# Fitting a minibinder to a GspH domain-containing protein

A mostly helical surface that mixes oily and polar side chains poses a chemical problem: a binder must cover the oily parts without stranding polar groups away from water. Here the surface belongs to a general secretion pathway GspH domain-containing protein from unclassified Candidatus Bathyarchaeota, and the sequence may be just one domain. All structures and binding effects below come from computation, not measurement.

Target: MPSVSLDFFYSFLTMMIVGTILTASFASHANLVRETSEINELNEILVKVASKAEEALSSAVEHGGTVSVVIQLPPKIGNRDYWIRLANDSSRAWVEAGFGRTPRSEDQSYRVYLPGGVSASGTFEGRYSRALLICSLNGSVPQITISRVE

Starting binder, with two helices joined by a loop: DQAHFFFHILVKLLIAKISVLKKELKQLQDQVNKSKDSQIKQFLKKQIKQVKANIQILMMALILVLRQMERMQRRMRRRRRRRRRRRRRRRR

Folding the sequences together gives this model.
């Protein structure tokens, strides 16, 4: 029966195509939710470190001494490693973060700027969980570093 | 019968999934507008493109299901008309 066989074939094909599309849609949406959550968590860590760095810098300048701060951070974001780096150029200083074990020039990174006129350095790997910020004055120039707690 | 029941379920699933993705799209668009970091904006815009493509594919799938259901309904109406004509001839 050609018309009955054709109707069954089109119904079966429609079910297969739509079932495949739904499965792919669920997988794509799950990946999107995971990726967005990971970026949001990295940004929260970045902002937290920047906030603590600003507080330490302000305290060191006010008191004219050395300030140290320990920050408790998650060892991973989901199943991903991450890193945090402090850096500066001639005009600006910043806190930088990205995924992976260590910073790589080809990889995406994100940054939050610190007040200008600051010497900033050091790299921290998230797997160590406890980050140490040390802020001091080098003459009249504030200096801040990030490292792991030993 | 069973095929019609499964298509009805697929329509409900497709409509529900499209609704969820449209809500997610709006949330992502709001996040782009609120974000100050250009790299995070770029990432979110990439996610928006993926959600839009997913919605378009699901809308096409919904059209396919609805058209197949309409074909099945037209076939059922033709069968009922033929049965009615046969019963009327037998009554003579």
């Amino acid at each position: 029966m050609p018309s009955v066989s054709l109707d069954f074939f089109y119904s079966f094909l429609t079910m297969m195509i739509v079932g495949t599309i739904l499965t792919a849609s669920f997988a794509s949406h799950a990946n999107l939710v995971r990726e967005t959550s990971e970026i949001n968590e990295l940004n929260e860590i970045l902002v937290k470190v920047a906030s603590k760095a600003e507080e330490a810098l302000s305290s060191a300048v006010e008191h004219g001494g050395t300030v140290s701060v320990v920050i408790q951070l998650p060892p991973k974001i989901g199943n991903r490693d991450y890193w945090i780096r402090l850096a500066n150029d001639s005009s600006r200083a910043w806190v930088e973060a990205g995924f992976g074990r260590t910073p790589r020039s080809e990889d995406q990174s994100y940054r939050v700027y610190l007040p200008g006129g600051v010497s900033a350095s050091g790299t921290f790997e998230g797997r160590y969980s406890r980050a140490l910020l040390i802020c001091s004055l080098n003459g009249s120039v504030p200096q801040i570093t990030i490292s792991r707690v030993e | 019968d069973q095929a019609h029941f499964f298509f009805h379920i697929l329509v409900k699933l497709l409509i529900a999934k499209i609704s969820v993705l449209k809500k997610e799209l709006k949330q992502l668009q709001d996040q782009v507008n609120k974000s100050k970091d250009s790299q995070i904006k770029q990432f979110l815009k990439k996610q928006i493109k993926q959600v839009k493509a997913n919605i378009q594919i699901l809308m096409m799938a919904l059209i396919l299901v609805l058209r197949q259901m309409e074909r099945m309904q037209r076939r059922m109406r033709r069968r009922r008309r033929r049965r009615r004509r046969r019963r009327r001839r037998r009554r003579r």

Each step alters the working design, the best so far. Residues are the binder's unless marked as the target's.

## Step 1: L28N

Problem: What does a polar amide do here in helix 1?

Solution: Predicted affinity falls. Leucine only grazes target L32, and asparagine only grazes target T36. Across in helix 2, N54 and I57 lose target S25 and I21, which may outweigh new contacts elsewhere. The change is dropped.

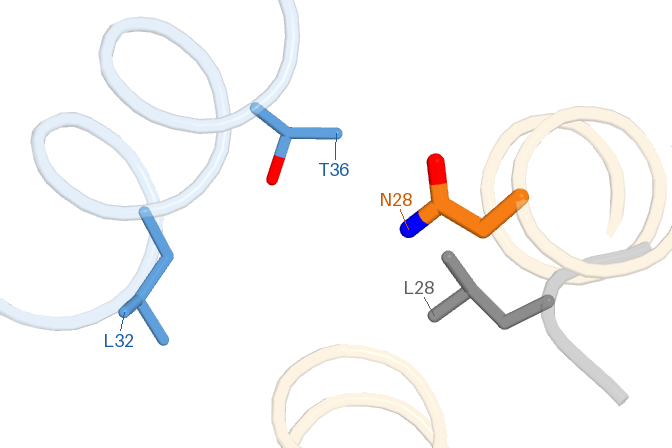
L28N beside target L32 and T36, with the old side chain gray, the new one orange and target residues blue. Each close-up shows one of several predicted models, with close polar atoms joined by dashes; a bond that most other predictions lack is treated as absent in the text.

## Step 2: Q50K

Problem: Does helix 2 suit a positive charge here?

Solution: Predicted binding is stronger. Glutamine merely brushes target L32, whereas lysine forms a salt bridge with target E35, a likely source of the gain. K50 joins the working design.

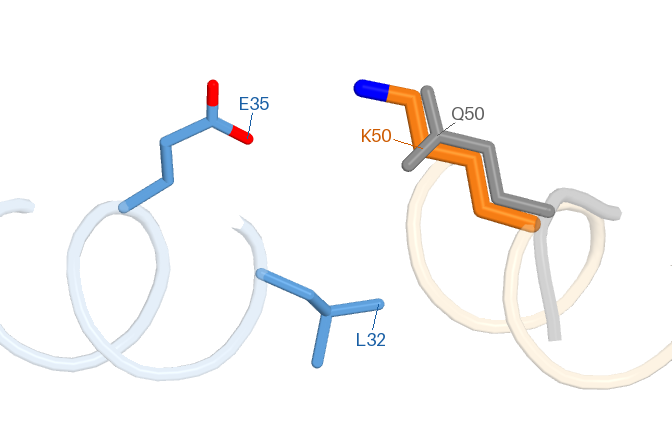
Q50K near target L32 and E35.

## Step 3: L21A, Q68R, M72V

Problem: How do two smaller side chains and an arginine fare together?

Solution: Predicted affinity falls sharply. R68 adds a salt bridge to target D7, and position 72 still just skims target S11. However, A21 loses leucine's packing on target H29, and K17 lets go of that histidine too. Nothing is kept.

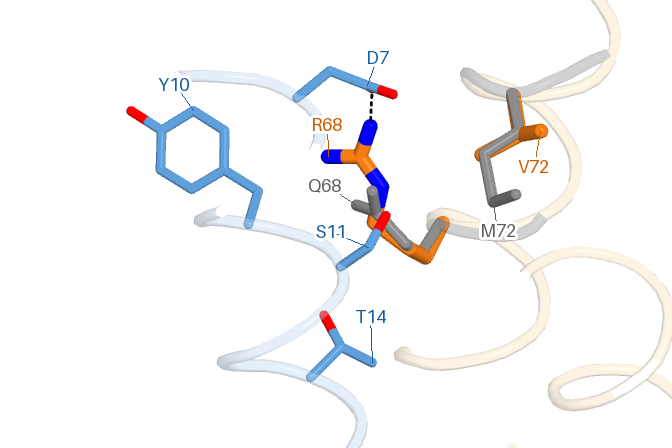
Q68R and M72V by target D7, Y10, S11 and T14.

## Step 4: K17Q, L21A, Q68R

Problem: What if L21A and Q68R come with glutamine at 17?

Solution: This is expected to be a weaker binder than the working design. A21 again misses target H29, and K50 loses its salt bridge. Q17 hydrogen-bonds to target S25 and the backbone of target L22, perhaps softening the loss. The set is discarded.

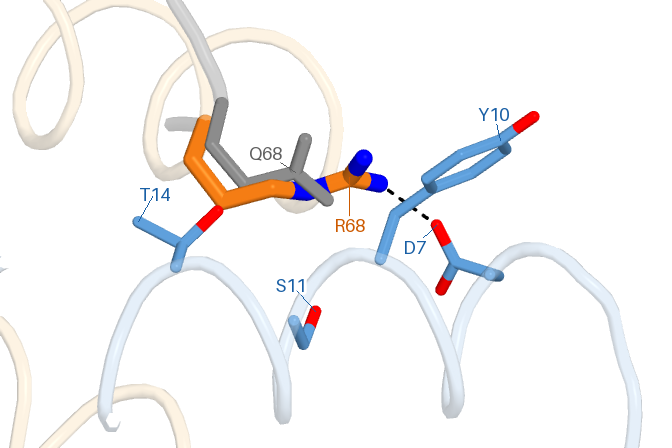
Q68R facing target D7, Y10, S11 and T14.

## Step 5: L10Q

Problem: Can glutamine replace this helix 1 leucine?

Solution: Predicted binding is about the same. Q10 still rests on target V18 and adds a hydrogen bond to the backbone of target M15, possibly offsetting its greater polarity. The working design retains L10.

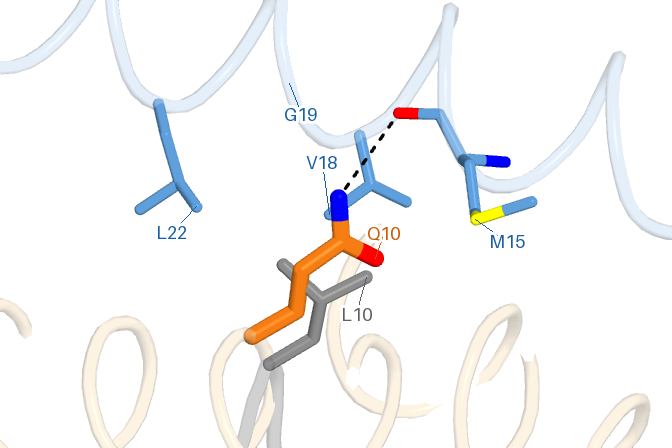
L10Q among target M15, V18, G19 and L22.

## Step 6: L21A

Problem: What does this change do alone?

Solution: Predicted binding is far weaker. Alanine cannot reach target H29, and K17 loses both its packing and its hydrogen bond there. Leucine seems to cover the ring while supporting its neighbour's contact, so L21 stays.

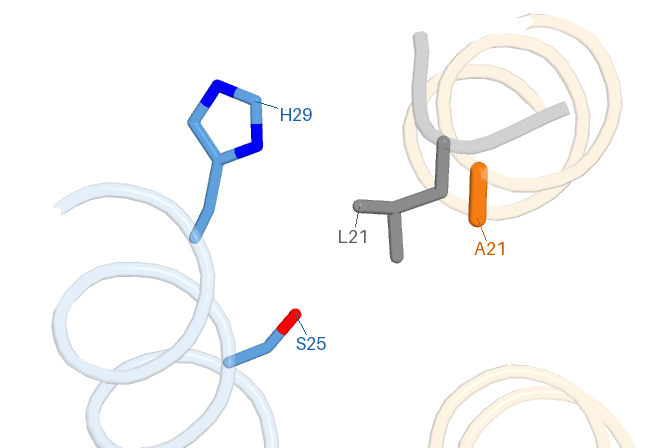
L21A opposite target S25 and H29.

## Step 7: R89A

Problem: Does this arginine near the end of helix 2 matter?

Solution: Predicted affinity is essentially unchanged. Neither side chain makes lasting contact with the target, and R89 remains.

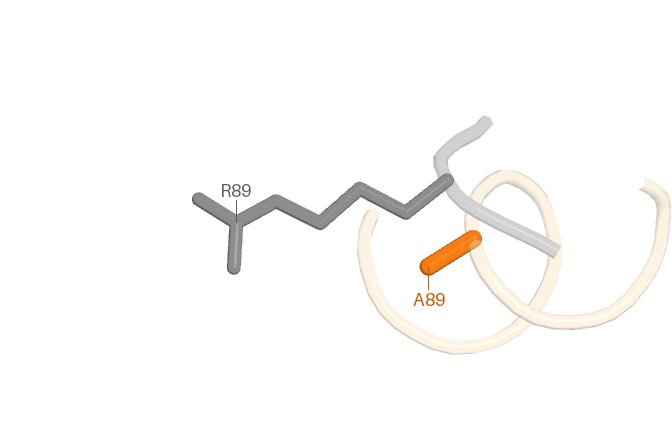
R89A, with the old binder laid onto the new pose and no target residue near enough to draw.

## Step 8: V20D, E24T, Q68R

Problem: What follows when Q68R accompanies two helix 1 changes?

Solution: Predicted affinity rises. D20 lies against target H29, which valine only brushed. T24 trades glutamate's contact with target L32 for packing and a hydrogen bond on the same histidine. R68 pairs with the acidic target D7 and extends onto target T14. All three are carried forward, with no way to divide the credit.

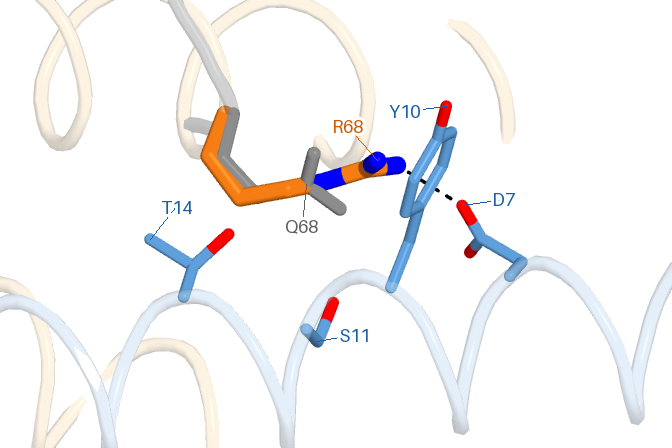
Q68R alongside target D7, Y10, S11 and T14.

## Step 9: L21A, L58F, R75Q

Problem: How does L21A fare with two helix 2 changes?

Solution: A much weaker binder is expected. F58 adds contact with target I21, and Q75 hydrogen-bonds to target D7. Yet target H29 loses its contacts with positions 17 and 21 and its hydrogen bond to T24. Step 6 suggests L21A could account for the drop. None is adopted.

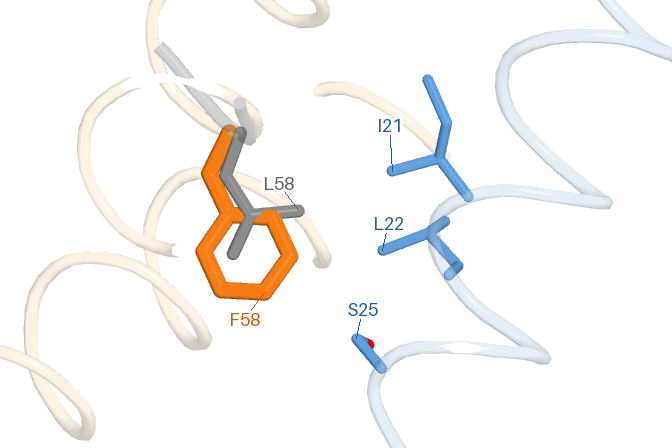
L58F near target I21, L22 and S25.

## Step 10: F6Y, K17Y, L64K

Problem: What do two tyrosines and a lysine bring?

Solution: Predicted binding is weaker. Y6 settles on target M15, but Y17 leaves target H29 for target L22, S25 and F26, and K64 gives up leucine's packing on target T14. Either departure might contribute. The working design stands.

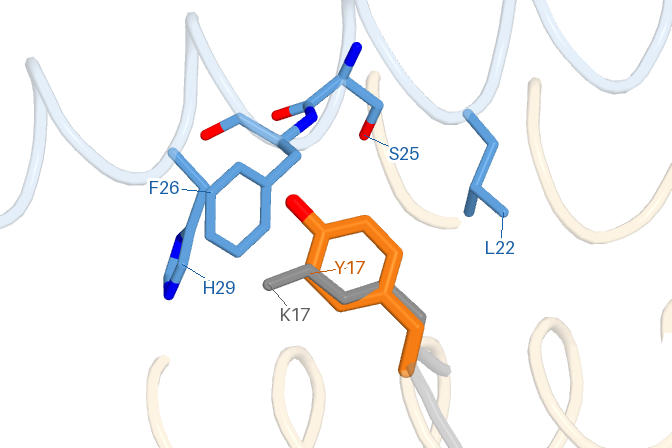
K17Y amid target L22, S25, F26 and H29.

## Step 11: Q39E, L44A, K50E

Problem: How does helix 2 respond to two acids and an alanine?

Solution: Predicted affinity falls steeply. E39 preserves contacts with target Q108 and Y110, while A44 loses a light touch on target T36. K50 is by now only loosely against target E35, but glutamate there makes no steady contact and may be repelled. All three are dropped.

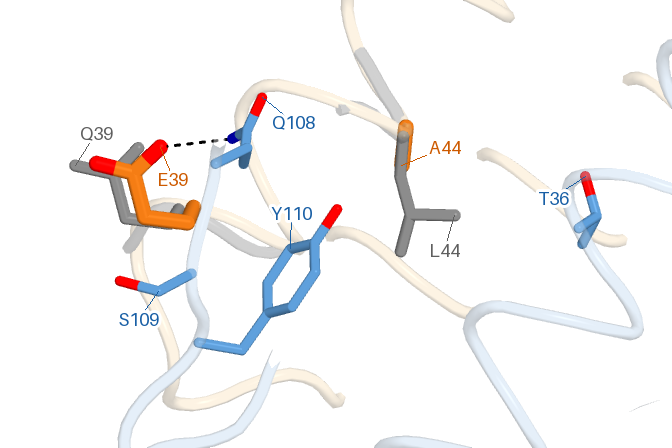
Q39E and L44A with target T36, Q108, S109 and Y110.

## Step 12: D20N, Q47M, R68M

Problem: What happens when two charges and a helix 2 amide are replaced?

Solution: The variant is expected to be a weaker binder. N20 hardly reaches target H29. The methionines keep some packing but cannot reproduce Q47's hydrogen bond to target E35 or R68's salt bridge to target D7. Those polar pairings probably help, and the earlier residues stay.

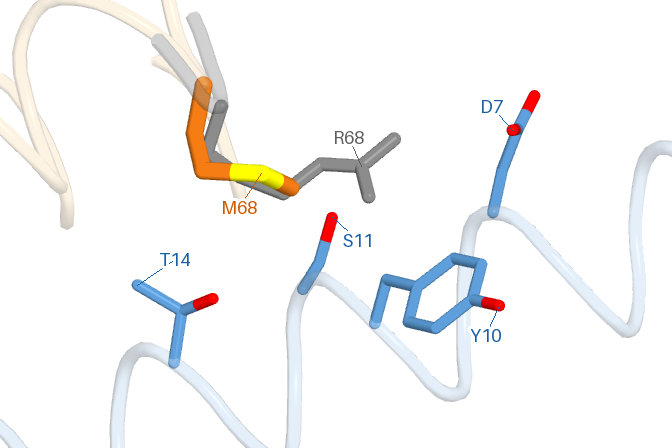
R68M next to target D7, Y10, S11 and T14.

## Step 13: L21F, F43V, R75K

Problem: What comes of adding one ring, removing another and exchanging bases?

Solution: Predicted affinity falls. F21 touches target S25 and H29, but K17 loses the histidine, hinting that bulk cannot replace leucine's shape. The smaller V43 reaches target Y110 but abandons target E35 and T36. K75 forms a salt bridge with target D7. The set is not kept.

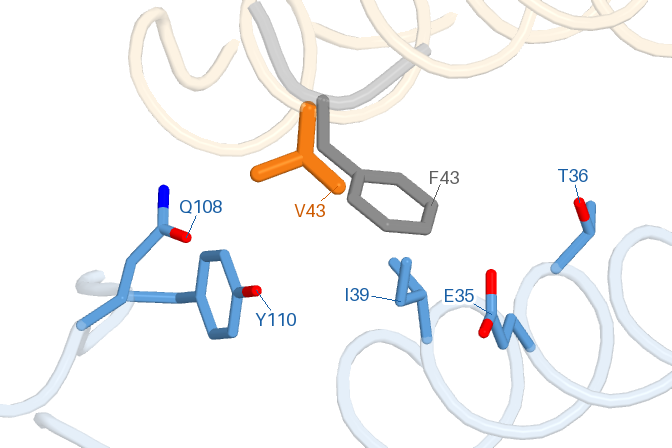
F43V near target E35, T36, I39, Q108 and Y110.

## Step 14: D37L, A61F, V65I

Problem: What does more oily bulk do in the loop and helix 2?

Solution: Predicted binding holds roughly level. L37 meets target V112, F61 adds target I17, and I65 stays on target V18. Losses at Q39, N54 and I57 may cancel these gains. The working design is unaltered.

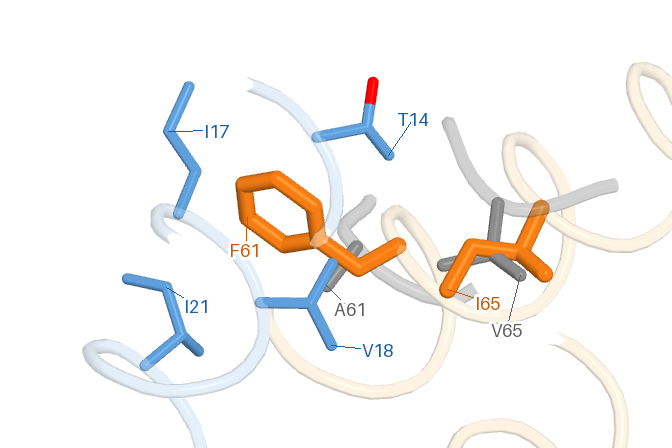
A61F and V65I facing target T14, I17, V18 and I21.

## Step 15: K17Q, D37N, L58N

Problem: How do amides fare in both helices and the loop?

Solution: This is expected to be a stronger binder. Q17 leaves target H29, which L21 and T24 still cover, and hydrogen-bonds to target S25 and the backbone of target L22. N58 replaces packing on target S25 with a hydrogen bond. N37 bonds to the backbone of target R111, which aspartate only grazed. Amides can donate as well as accept hydrogen bonds, which plausibly suits these partners, though no change is isolated. All three are kept.

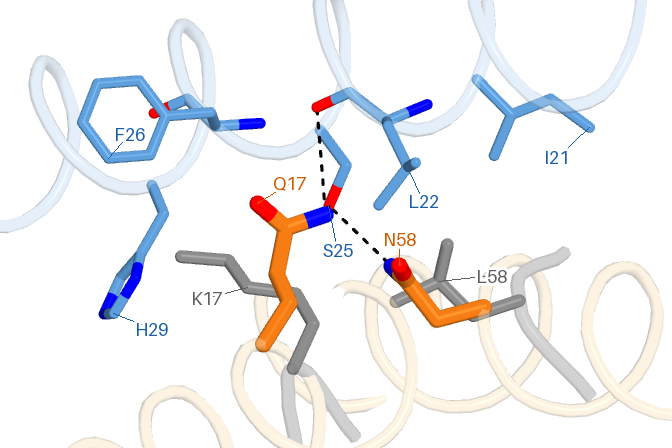
K17Q and L58N around target I21, L22, S25, F26 and H29.

## The resulting design

The best design carries K17Q, V20D, E24T, D37N, Q50K, L58N and Q68R. Its predicted binding is far stronger than the starting binder's, and its interface is modelled with confidence.

Final sequence: DQAHFFFHILVKLLIAQISDLKKTLKQLQDQVNKSKNSQIKQFLKKQIKKVKANIQINMMALILVLRRMERMQRRMRRRRRRRRRRRRRRRR

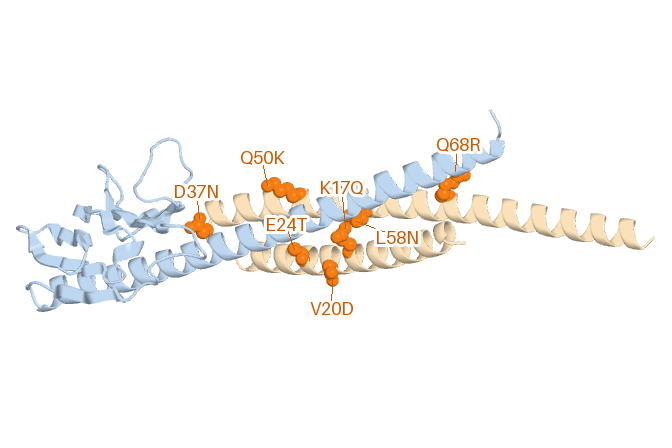
The whole final complex, with the target pale blue, the binder pale orange and changed side chains as orange spheres.

## What this target wants

The predictions favor leucine at 21 on target H29, with T24 hydrogen-bonding alongside. Oily F6, F7, L10, L13, L14, L64 and V65 cover the target's stretch from T14 to L22, although position 10 tolerates glutamine. F43 lies over target E35, T36 and I39.

Polar partners appear to suit the rest: amides at 17, 54 and 58 around target S25, at 47 for target E35, and at 37 and 39 along the backbone near target R111. Basic residues are favored at 50, near target E35, and at 68 and 75, near target D7. Of these three, only R75 shows a salt bridge in the final model.

The predictions argue most clearly against alanine at 21, and also against asparagine at 28. Combined changes cast doubt on an acid at 50, a small residue at 43 and methionine at 47 or 68. Extra oily bulk at 37, 61 and 65 together brings no predicted gain.